Designing a minibinder against an R3H domain protein

The binder covers a mostly helical surface of an R3H domain protein from Candidatus Woesebacteria, where leucine, isoleucine and aromatic side chains lie among charged ones. All structures here are computed, and each statement about binding is a prediction drawn from a modeled interface, not a measurement.

The target sequence is: MTEEKVTVKLENFLEEYFKLIELEVTFNVVEEVEVVKVNLKTDGDVAGLLIGAKGKNIYSFQRLLNIIFNREEGQKNIVVNVDDWREKEEDRLEELARKTADHVKETGQPQNLYNLSASQRRIIHTFLAEFEGIKTESQGEGDERFLVVSAS

The starting binder, 72 residues long, is: MSKEEEVKEEVYDILQEYVEKGELPSEGLQEAIFRITLLIFRILGKPSRKSKKMILKVPDFIADFLEEALSQ

Backbone model:
Amino acid sequence: MTEEKVTVKLENFLEEYFKLIELEVTFNVVEEVEVVKVNLKTDGDVAGLLIGAKGKNIYSFQRLLNIIFNREEGQKNIVVNVDDWREKEEDRLEELARKTADHVKETGQPQNLYNLSASQRRIIHTFLAEFEGIKTESQGEGDERFLVVSAS
Amino acid sequence: MSKEEEVKEEVYDILQEYVEKGELPSEGLQEAIFRITLLIFRILGKPSRKSKKMILKVPDFIADFLEEALSQ
């Protein structure tokens, strides 16, 4: 019995899923060295629906695809993007991080960043790791974790 | 009860059926997703921006369910 490639299984699921929900979404699935990329292309109104507030929908969809299709050891993680949203989101988070760090340097007062996912906190933490006089620390538990940006 | 909470409860009811069959999170999940989608259209009427917005939250509801079921 020949086992189907995960990319083919993904393509079949995505075709049926977007047809069922009647969204006009163009997609491709590309296996890369470290991940399987699912690239979604659509117009701005549909893109906003797919992304959701603070990316909740796109992250949850990505998580769902991994639950369905990334079940065996050695299988690559599946990453979902809509147009260039992840790149734009990273830029937004780095801008937030820089403004927060500047404020901390000017005032000496710690600043807390709430309502961030673990991935978003990591982006800010990694970006600020190269800033002199700034440290970051996650605090809180579970979904209520937040990032503290402070002078060091 | 908000419409979102009603949909979430219906999603959980369907997912519980598949848990009781022993089909989650594996072979039953894809079928459950398609069935949930059809149910949401039935509840909210024909495909619309509102019903599509709700359907795109279903992955989050499923993740919440699976997380809760695993936290025994």
């Amino acid at each position: 019995m020949t086992e189907e490639k995960v990319t083919v299984k993904l393509e079949n699921f995505l075709e049926e899923y977007f047809k069922l929900i009647e969204l006009e979404v163009t997609f491709n699935v590309v296996e890369e060295v470290e991940v399987v990329k699912v690239n979604l292309k659509t117009d701005g109104d549909v893109a906003g629906l797919l992304i959701g507030a603070k990316g909740k929908n796109i992250y949850s969809f990505q998580r769902l695809l991994n639950i369905i299709f990334n079940r065996e050891e050695g299988q690559k993680n599946i990453v979902v993007n809509v147009d260039d949203w992840r790149e734009k989101e990273e830029d937004r988070l780095e801008e937030l991080a820089r403004k927060t760090a500047d404020h901390v340097k000017e005032t000496g007062q710690p600043q807390n960043l709430y309502n961030l996912s673990a991935s978003q906190r990591r982006i800010i933490h990694t970006f600020l790791a190269e800033f002199e006089g700034i440290k970051t620390e996650s605090q809180g538990e579970g979904d209520e974790r937040f990032l503290v940006v402070s002078a060091s | 009860m908000s419409k979102e909470e009603e949909v979430k409860e219906e999603v959980y009811d369907i997912l519980q059926e598949y848990v009781e069959k022993g089909e989650l999170p594996s072979e039953g999940l894809q079928e459950a997703i398609f069935r949930i989608t059809l149910l949401i259209f039935r509840i909210l009427g024909k495909p619309s921006r509102k019903s599509k917005k709700m359907i795109l939250k279903v992955p989050d509801f499923i993740a919440d369910f699976l997380e809760e079921a695993l936290s025994q």

The binder presents its second and third helices to the target. On helix 2, binder I33, F34, T37 and F41 lie along a stretch formed by target F13, Y17, L20 and I21. On helix 3, binder L56 meets target L23, L49 and L50, while binder I62 and L66 meet target L64 and I67. Each design edits the binder and is compared with the parent sequence, the best one found up to that point.

The first design combines F41->R and I62->D, and the predicted call is a large loss of binding. In the parent, binder F41 rests on target I21 and binder I62 on target L64. The variant has no reliable bound arrangement, so its contacts cannot be read. Both edits put a charge against a hydrocarbon side chain, which probably means giving up water without gaining a partner. The parent sequence stays.

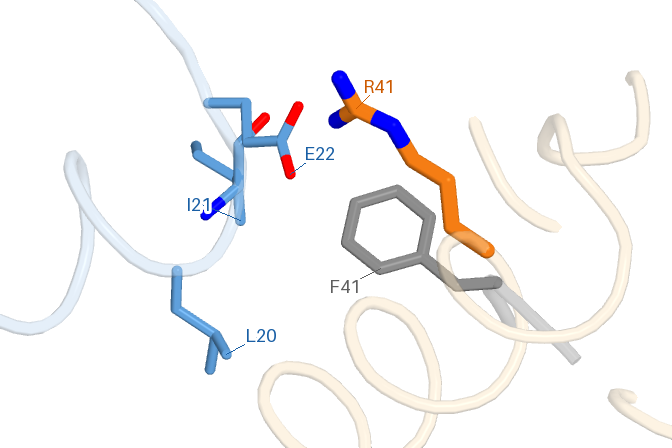
F41->R near target L20, I21 and E22, with the variant laid onto the earlier design's pose; in close-ups the old side chain is gray, the new one orange and the target's residues blue. Here and below, any dashes link polar atoms that lie close in one sampled model; the discussion ignores those that don't recur across predictions.

The predicted effect of F34->M with L56->K is strongly negative. The ring of binder F34 spans target F13, E16, Y17 and L20, and binder L56 sits among target leucines. With a flexible methionine and a charged lysine in their places, the model cannot settle on a complex. Either change could be responsible, and neither is kept.

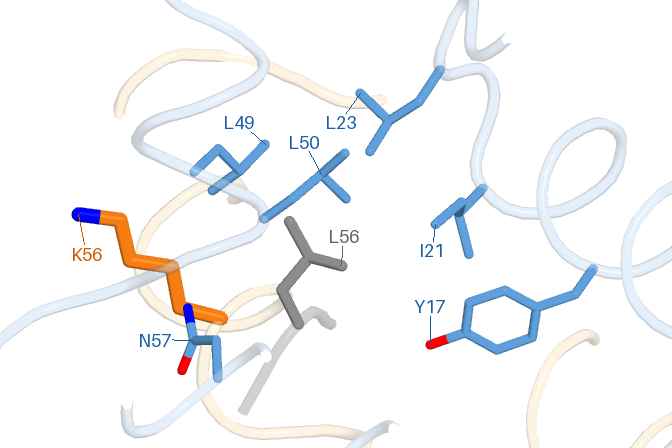
L56->K with target Y17, I21, L23, L49, L50 and N57.

Looking at L29->R with T37->V, the predicted binding verdict is unfavorable. Binder L29 touches target I68. Arginine keeps that contact and hydrogen-bonds to the backbone of target I67 and I68, but brings its positive charge close to target R71. Valine at binder 37 extends the threonine's contact with target L20 to Y17 and I21. Repulsion may outweigh these gains, and the salt bridge from binder D60 to target K56 is also lost. The parent is unchanged.

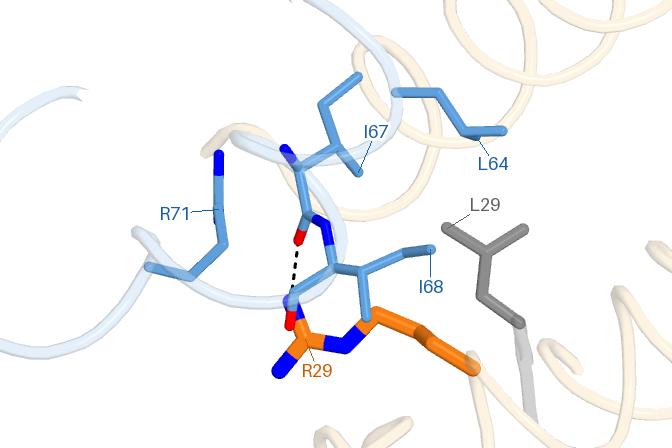
L29->R with target L64, I67, I68 and R71.

For T37->I with L56->M, the predicted call is a large gain in binding. Isoleucine at binder 37 reaches target Y17 and I21 as well as L20, replacing a small, partly polar side chain with one better suited to these nonpolar neighbors. Methionine at binder 56 keeps target L49 and L50 and trades L23 for N57. Fuller packing at position 37 is a plausible cause, although the edits are not tested apart. This design becomes the parent sequence.

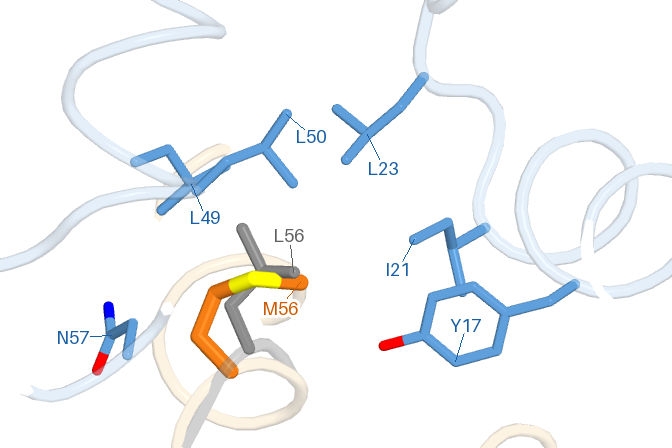
L56->M with target Y17, I21, L23, L49, L50 and N57.

The effect of L29->E with I37->R on modeled binding is strongly negative. Both new side chains form salt bridges, binder E29 with target R71 and binder R37 with target E16. However, position 29 leaves target I68, position 37 leaves target Y17 and I21, and the binder shifts on the surface. The new ion pairs appear to be poor payment for the lost nonpolar packing, and the edits are dropped.

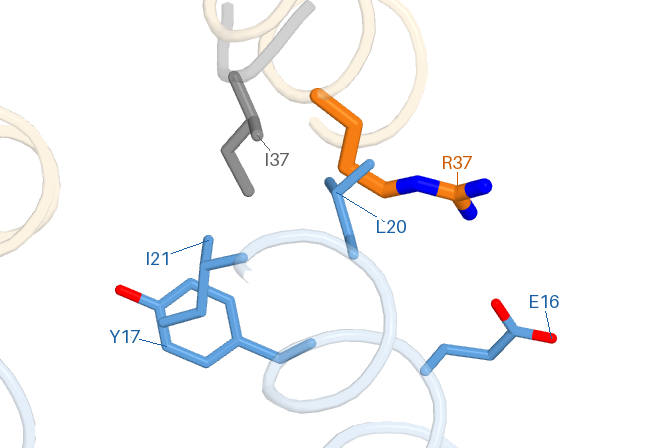
I37->R with target E16, Y17, L20 and I21.

Looking at L29->I, F34->L, I55->L and I62->V together, the computed verdict is unfavorable. Binder positions 29, 55 and 62 keep their respective partners, target I68, I21 and L64. Leucine at binder 34 still touches target E16 and L20 but no longer reaches the rings of F13 and Y17. That makes it the likeliest source of the loss, and suggests that shape matters even among hydrophobic residues. The parent stands.

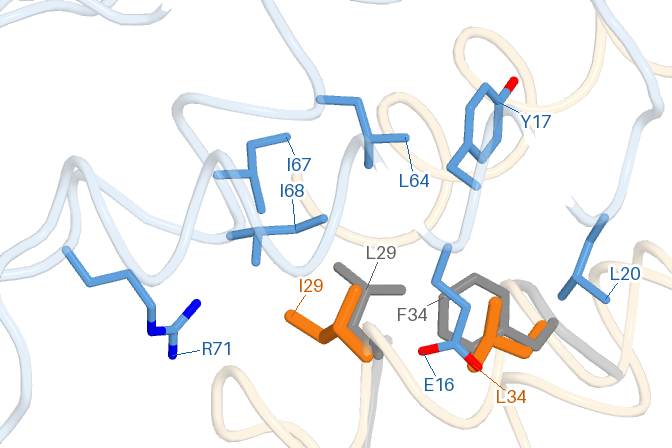
F34->L and L29->I with target E16, Y17, L20, L64, I67, I68 and R71.

The design with F34->M, I55->E, M56->F and L66->A is predicted to bind much more weakly. It removes the ring at binder 34, places an acid where binder I55 meets target I21, adds rigid bulk beside target L49 and L50, and shortens the side chain that covers target I67. No dependable complex emerges, so the damage cannot be traced to one edit. None is carried forward.

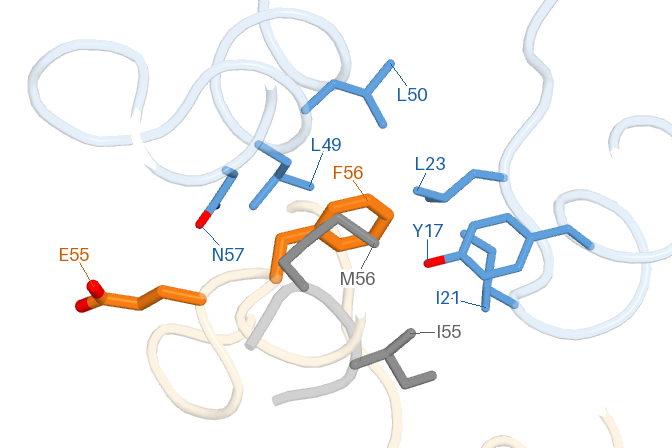
M56->F and I55->E with target Y17, I21, L23, L49, L50 and N57.

The predicted effect of P25->D with S26->E is positive. Binder P25 and S26, where a loop enters helix 2, only graze the target near R71. Aspartate at 25 remains marginal, but glutamate at 26 lies against target K9 and F69 and forms a salt bridge with K9. The backbone of binder L24 also gains a hydrogen bond to target R71. Here a charge finds a partner without replacing a hydrophobic anchor, which probably explains the gain. Both edits enter the parent sequence.

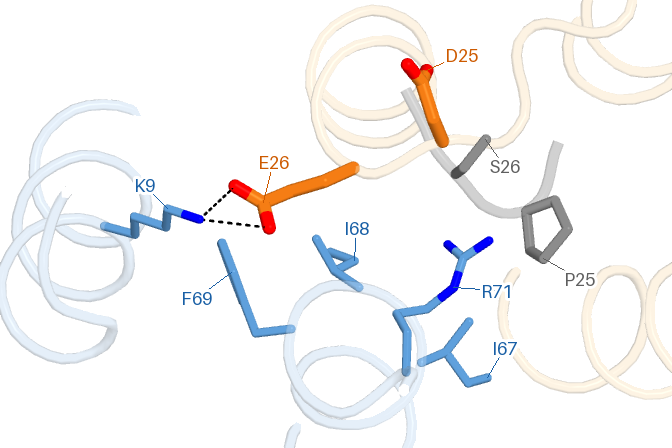
S26->E and P25->D with target K9, I67, I68, F69 and R71.

Looking at R49->K with P59->S, the predicted verdict is neutral. Binder R49 touches target L49, whereas lysine finds no lasting partner. Binder P59 lies against target S60, F61 and L64, whereas serine only brushes S60 and L64. Small gains elsewhere, such as binder Q30 reaching target I68, may offset these losses. The parent is retained.

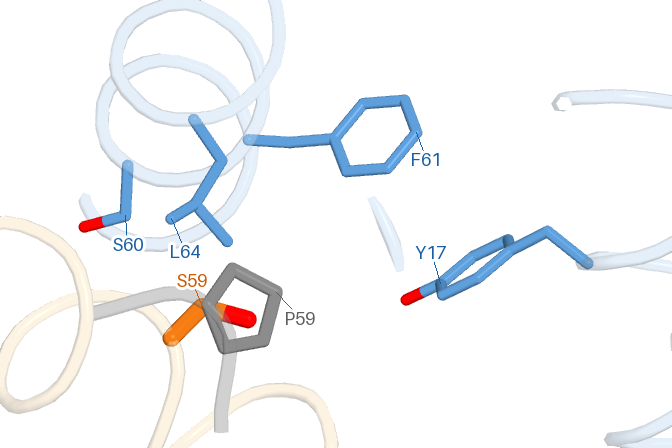
P59->S with target Y17, S60, F61 and L64.

For L29->I with R49->K, the predicted call is essentially no change in binding. Isoleucine at binder 29 covers target I68 as leucine does, and lysine at binder 49 again lets go of target L49. The two branched side chains seem interchangeable at position 29. The parent stays as it is.

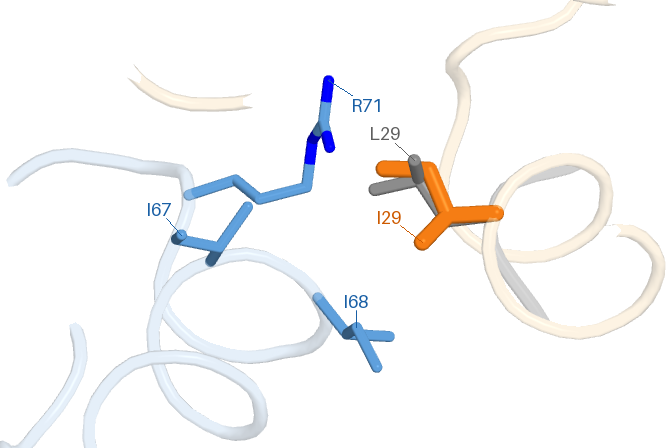
L29->I with target I67, I68 and R71.

The effect of L29->I, F41->I, K52->L and D60->E on computed binding is positive. Binder 29 and 41 keep target I68 and I21, respectively. Leucine at binder 52 gives up the lysine's hydrogen bond to the backbone of target E22 and nestles against target L23 and L49, a good chemical match. Glutamate at binder 60 lies along target K56 and keeps that salt bridge, though it loses the aspartate's links to target S60 and R63. Better nonpolar coverage at 52 may contribute, but the gain belongs to the set, which becomes the parent sequence.

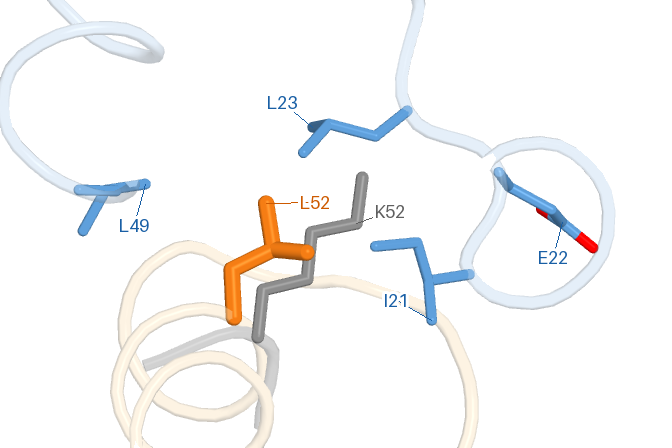
K52->L with target I21, E22, L23 and L49.

Looking at L24->F, A63->N, D64->N and E67->W, the predicted verdict is unfavorable. The hydrogen bond from binder 24 to target R71 survives, as suits a bond made by the backbone, and binder N63 adds one to the backbone of target S60. But binder D64 and E67 both form salt bridges with target R63 in the parent, and neither replacement holds a steady contact, so target I67 loses a partner too. Removing these acids is the likely cost, and the design is set aside.

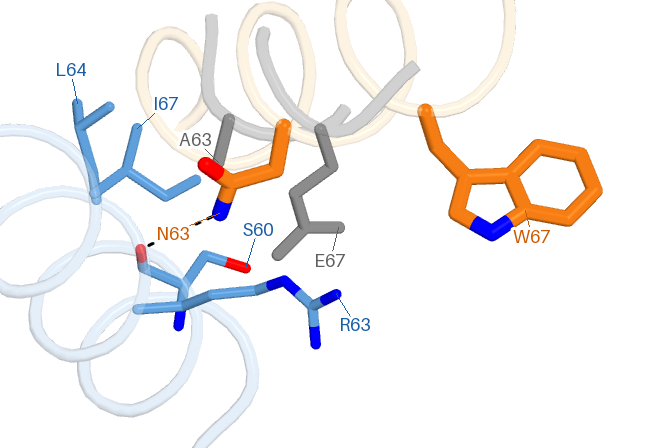
A63->N and E67->W with target S60, R63, L64 and I67.

With F34->L, L38->F, M56->D and L70->W, predicted binding falls sharply. The edits shrink binder 34, enlarge binder 38 beside target L20, and add bulk at binder 70, which scarcely meets the target. They also put a short acid against target L49 and L50. The model gives no trustworthy placement, so the lost ring and the misplaced charge are only suspects. The parent stays.

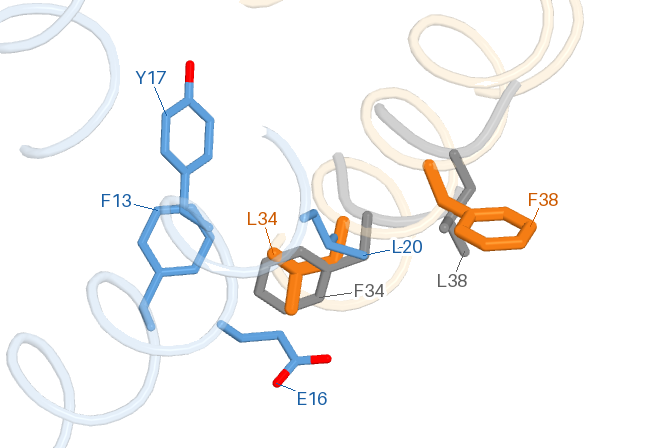
F34->L and L38->F with target F13, E16, Y17 and L20.

The predicted effect of L24->V, E26->M, F34->L and D64->N is negative. Binder 24 again keeps its backbone bond. Methionine at binder 26 holds target F69 but loses K9, leucine at binder 34 again misses target F13 and Y17, and asparagine at binder 64 turns a salt bridge with target R63 into a hydrogen bond. Several modest losses may add up, and the edits are discarded.

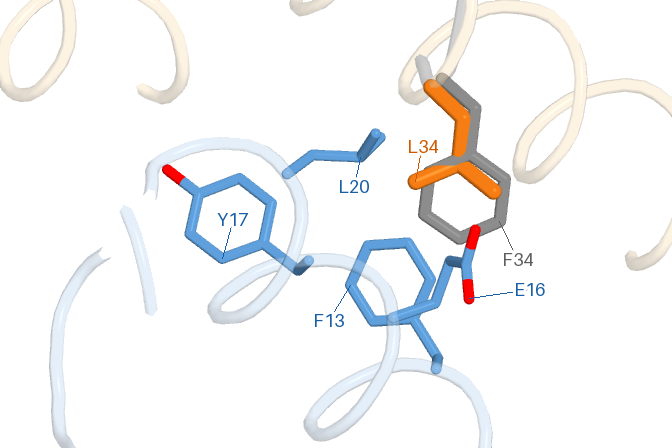
F34->L with target F13, E16, Y17 and L20.

Looking at R49->K with M56->L, the modeled verdict is neutral. Binder R49 is barely engaged in this parent, and lysine forms a salt bridge with target D45 to no evident benefit. Leucine at binder 56 covers target L49 and L50 just as methionine does. This hints that T37->I supplied most of the earlier gain it shared with L56->M, although the surrounding sequence now differs. The parent is kept.

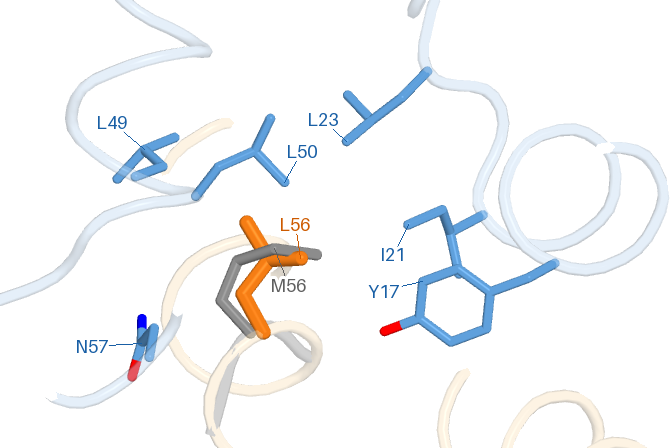
M56->L with target Y17, I21, L23, L49, L50 and N57.

For F34->W with M56->T, the predicted call is about equal binding. Tryptophan at binder 34 preserves the contacts with target F13, E16, Y17 and L20, supporting the idea that this site suits an aromatic ring. Threonine at binder 56 loses target L50 but touches L49 and hydrogen-bonds to its backbone. A small, uncharged polar residue thus seems tolerable there, at least alongside tryptophan. The parent does not change.

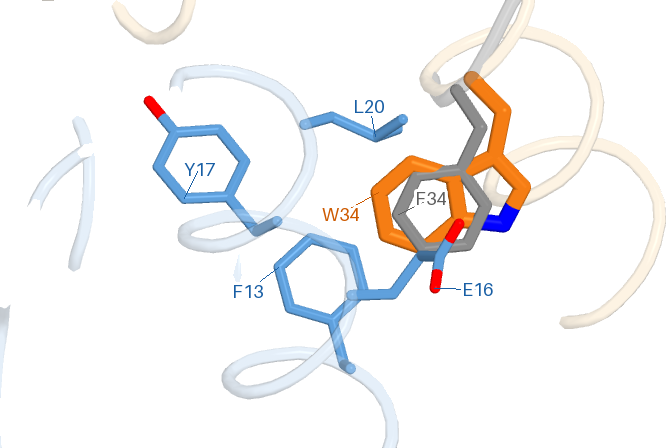
F34->W with target F13, E16, Y17 and L20.

The effect of K53->Q with A63->E on predicted binding is strongly negative. Glutamine at binder 53 loses the lysine's contact with target L49. Glutamate at binder 63 forms a salt bridge with target R63, which the alanine simply touches, but binder D64 loses its own bridge and binder E67 leaves target I67. The added acid may compete with its neighbors, though the contacts do not fully explain so large a drop. Neither edit is kept.

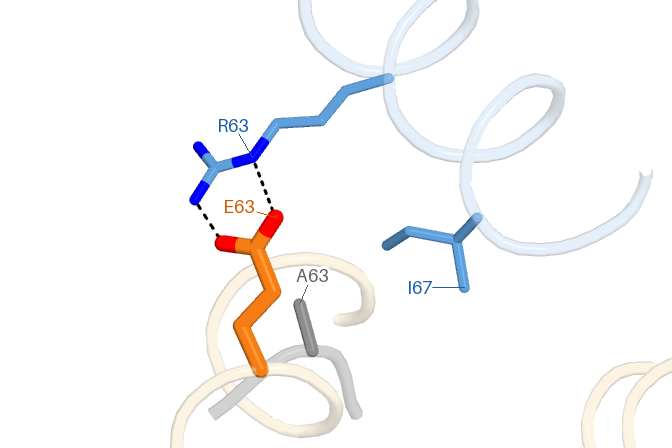
A63->E with target R63 and I67, with the old binder laid onto the new pose.

Looking at E26->R with I33->M, the predicted verdict is strongly unfavorable. Arginine at binder 26 touches target I68 and F69, but replaces the salt bridge to target K9 with a meeting of like charges. Methionine at binder 33 keeps target F13 and L64 and exchanges I68 for Y17, while binder Q30 loses target I68 and F69. The charge reversal is the more obvious suspect. The parent stays.

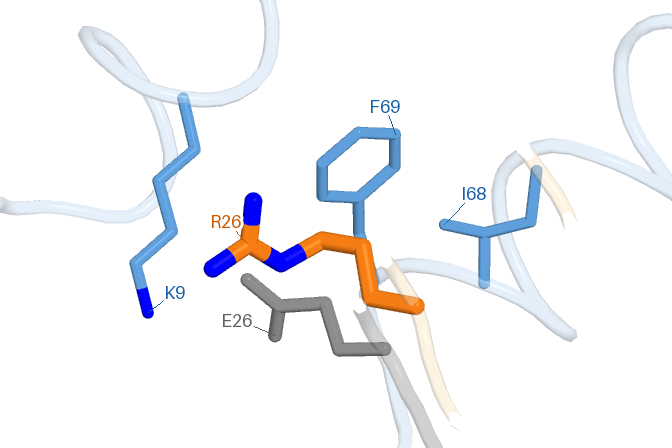
E26->R with target K9, I68 and F69.

The best design overall carries P25->D, S26->E, L29->I, T37->I, F41->I, K52->L, L56->M and D60->E. It has a confidently modeled interface and is predicted to bind far better than the start.

Its sequence is: MSKEEEVKEEVYDILQEYVEKGELDEEGIQEAIFRIILLIIRILGKPSRKSLKMIMKVPEFIADFLEEALSQ

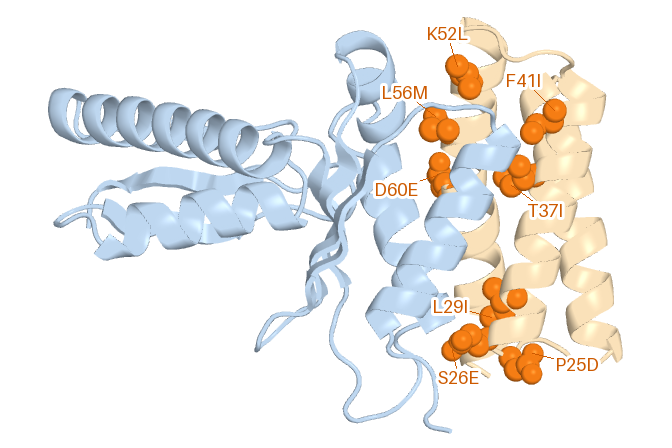
The whole final complex, with the target pale blue, the binder pale orange and the side chains that differ from the start as orange spheres.

The predictions favor a continuous hydrophobic face, with the caution that every edit was tested in company. Binder 34 is best aromatic, phenylalanine or tryptophan, to span target F13, Y17 and L20. Nonpolar side chains suit binder 29, 33, 37, 41, 55, 62 and 66, which cover target F13, Y17, I21, L64, I67 and I68. Near target L23, L49 and L50, the favored choices are leucine at binder 52 and methionine or leucine at 56.

Around this face, the predictions favor acids opposite the target's basic residues: binder 26 for target K9, binder 60 for target K56, and binder 64 and 67 for target R63, with a small alanine left at binder 63. They disfavor charges on the hydrophobic face, positive side chains near target K9 or R71, loss of the ring at binder 34, and new salt bridges that displace existing packing or ion pairs.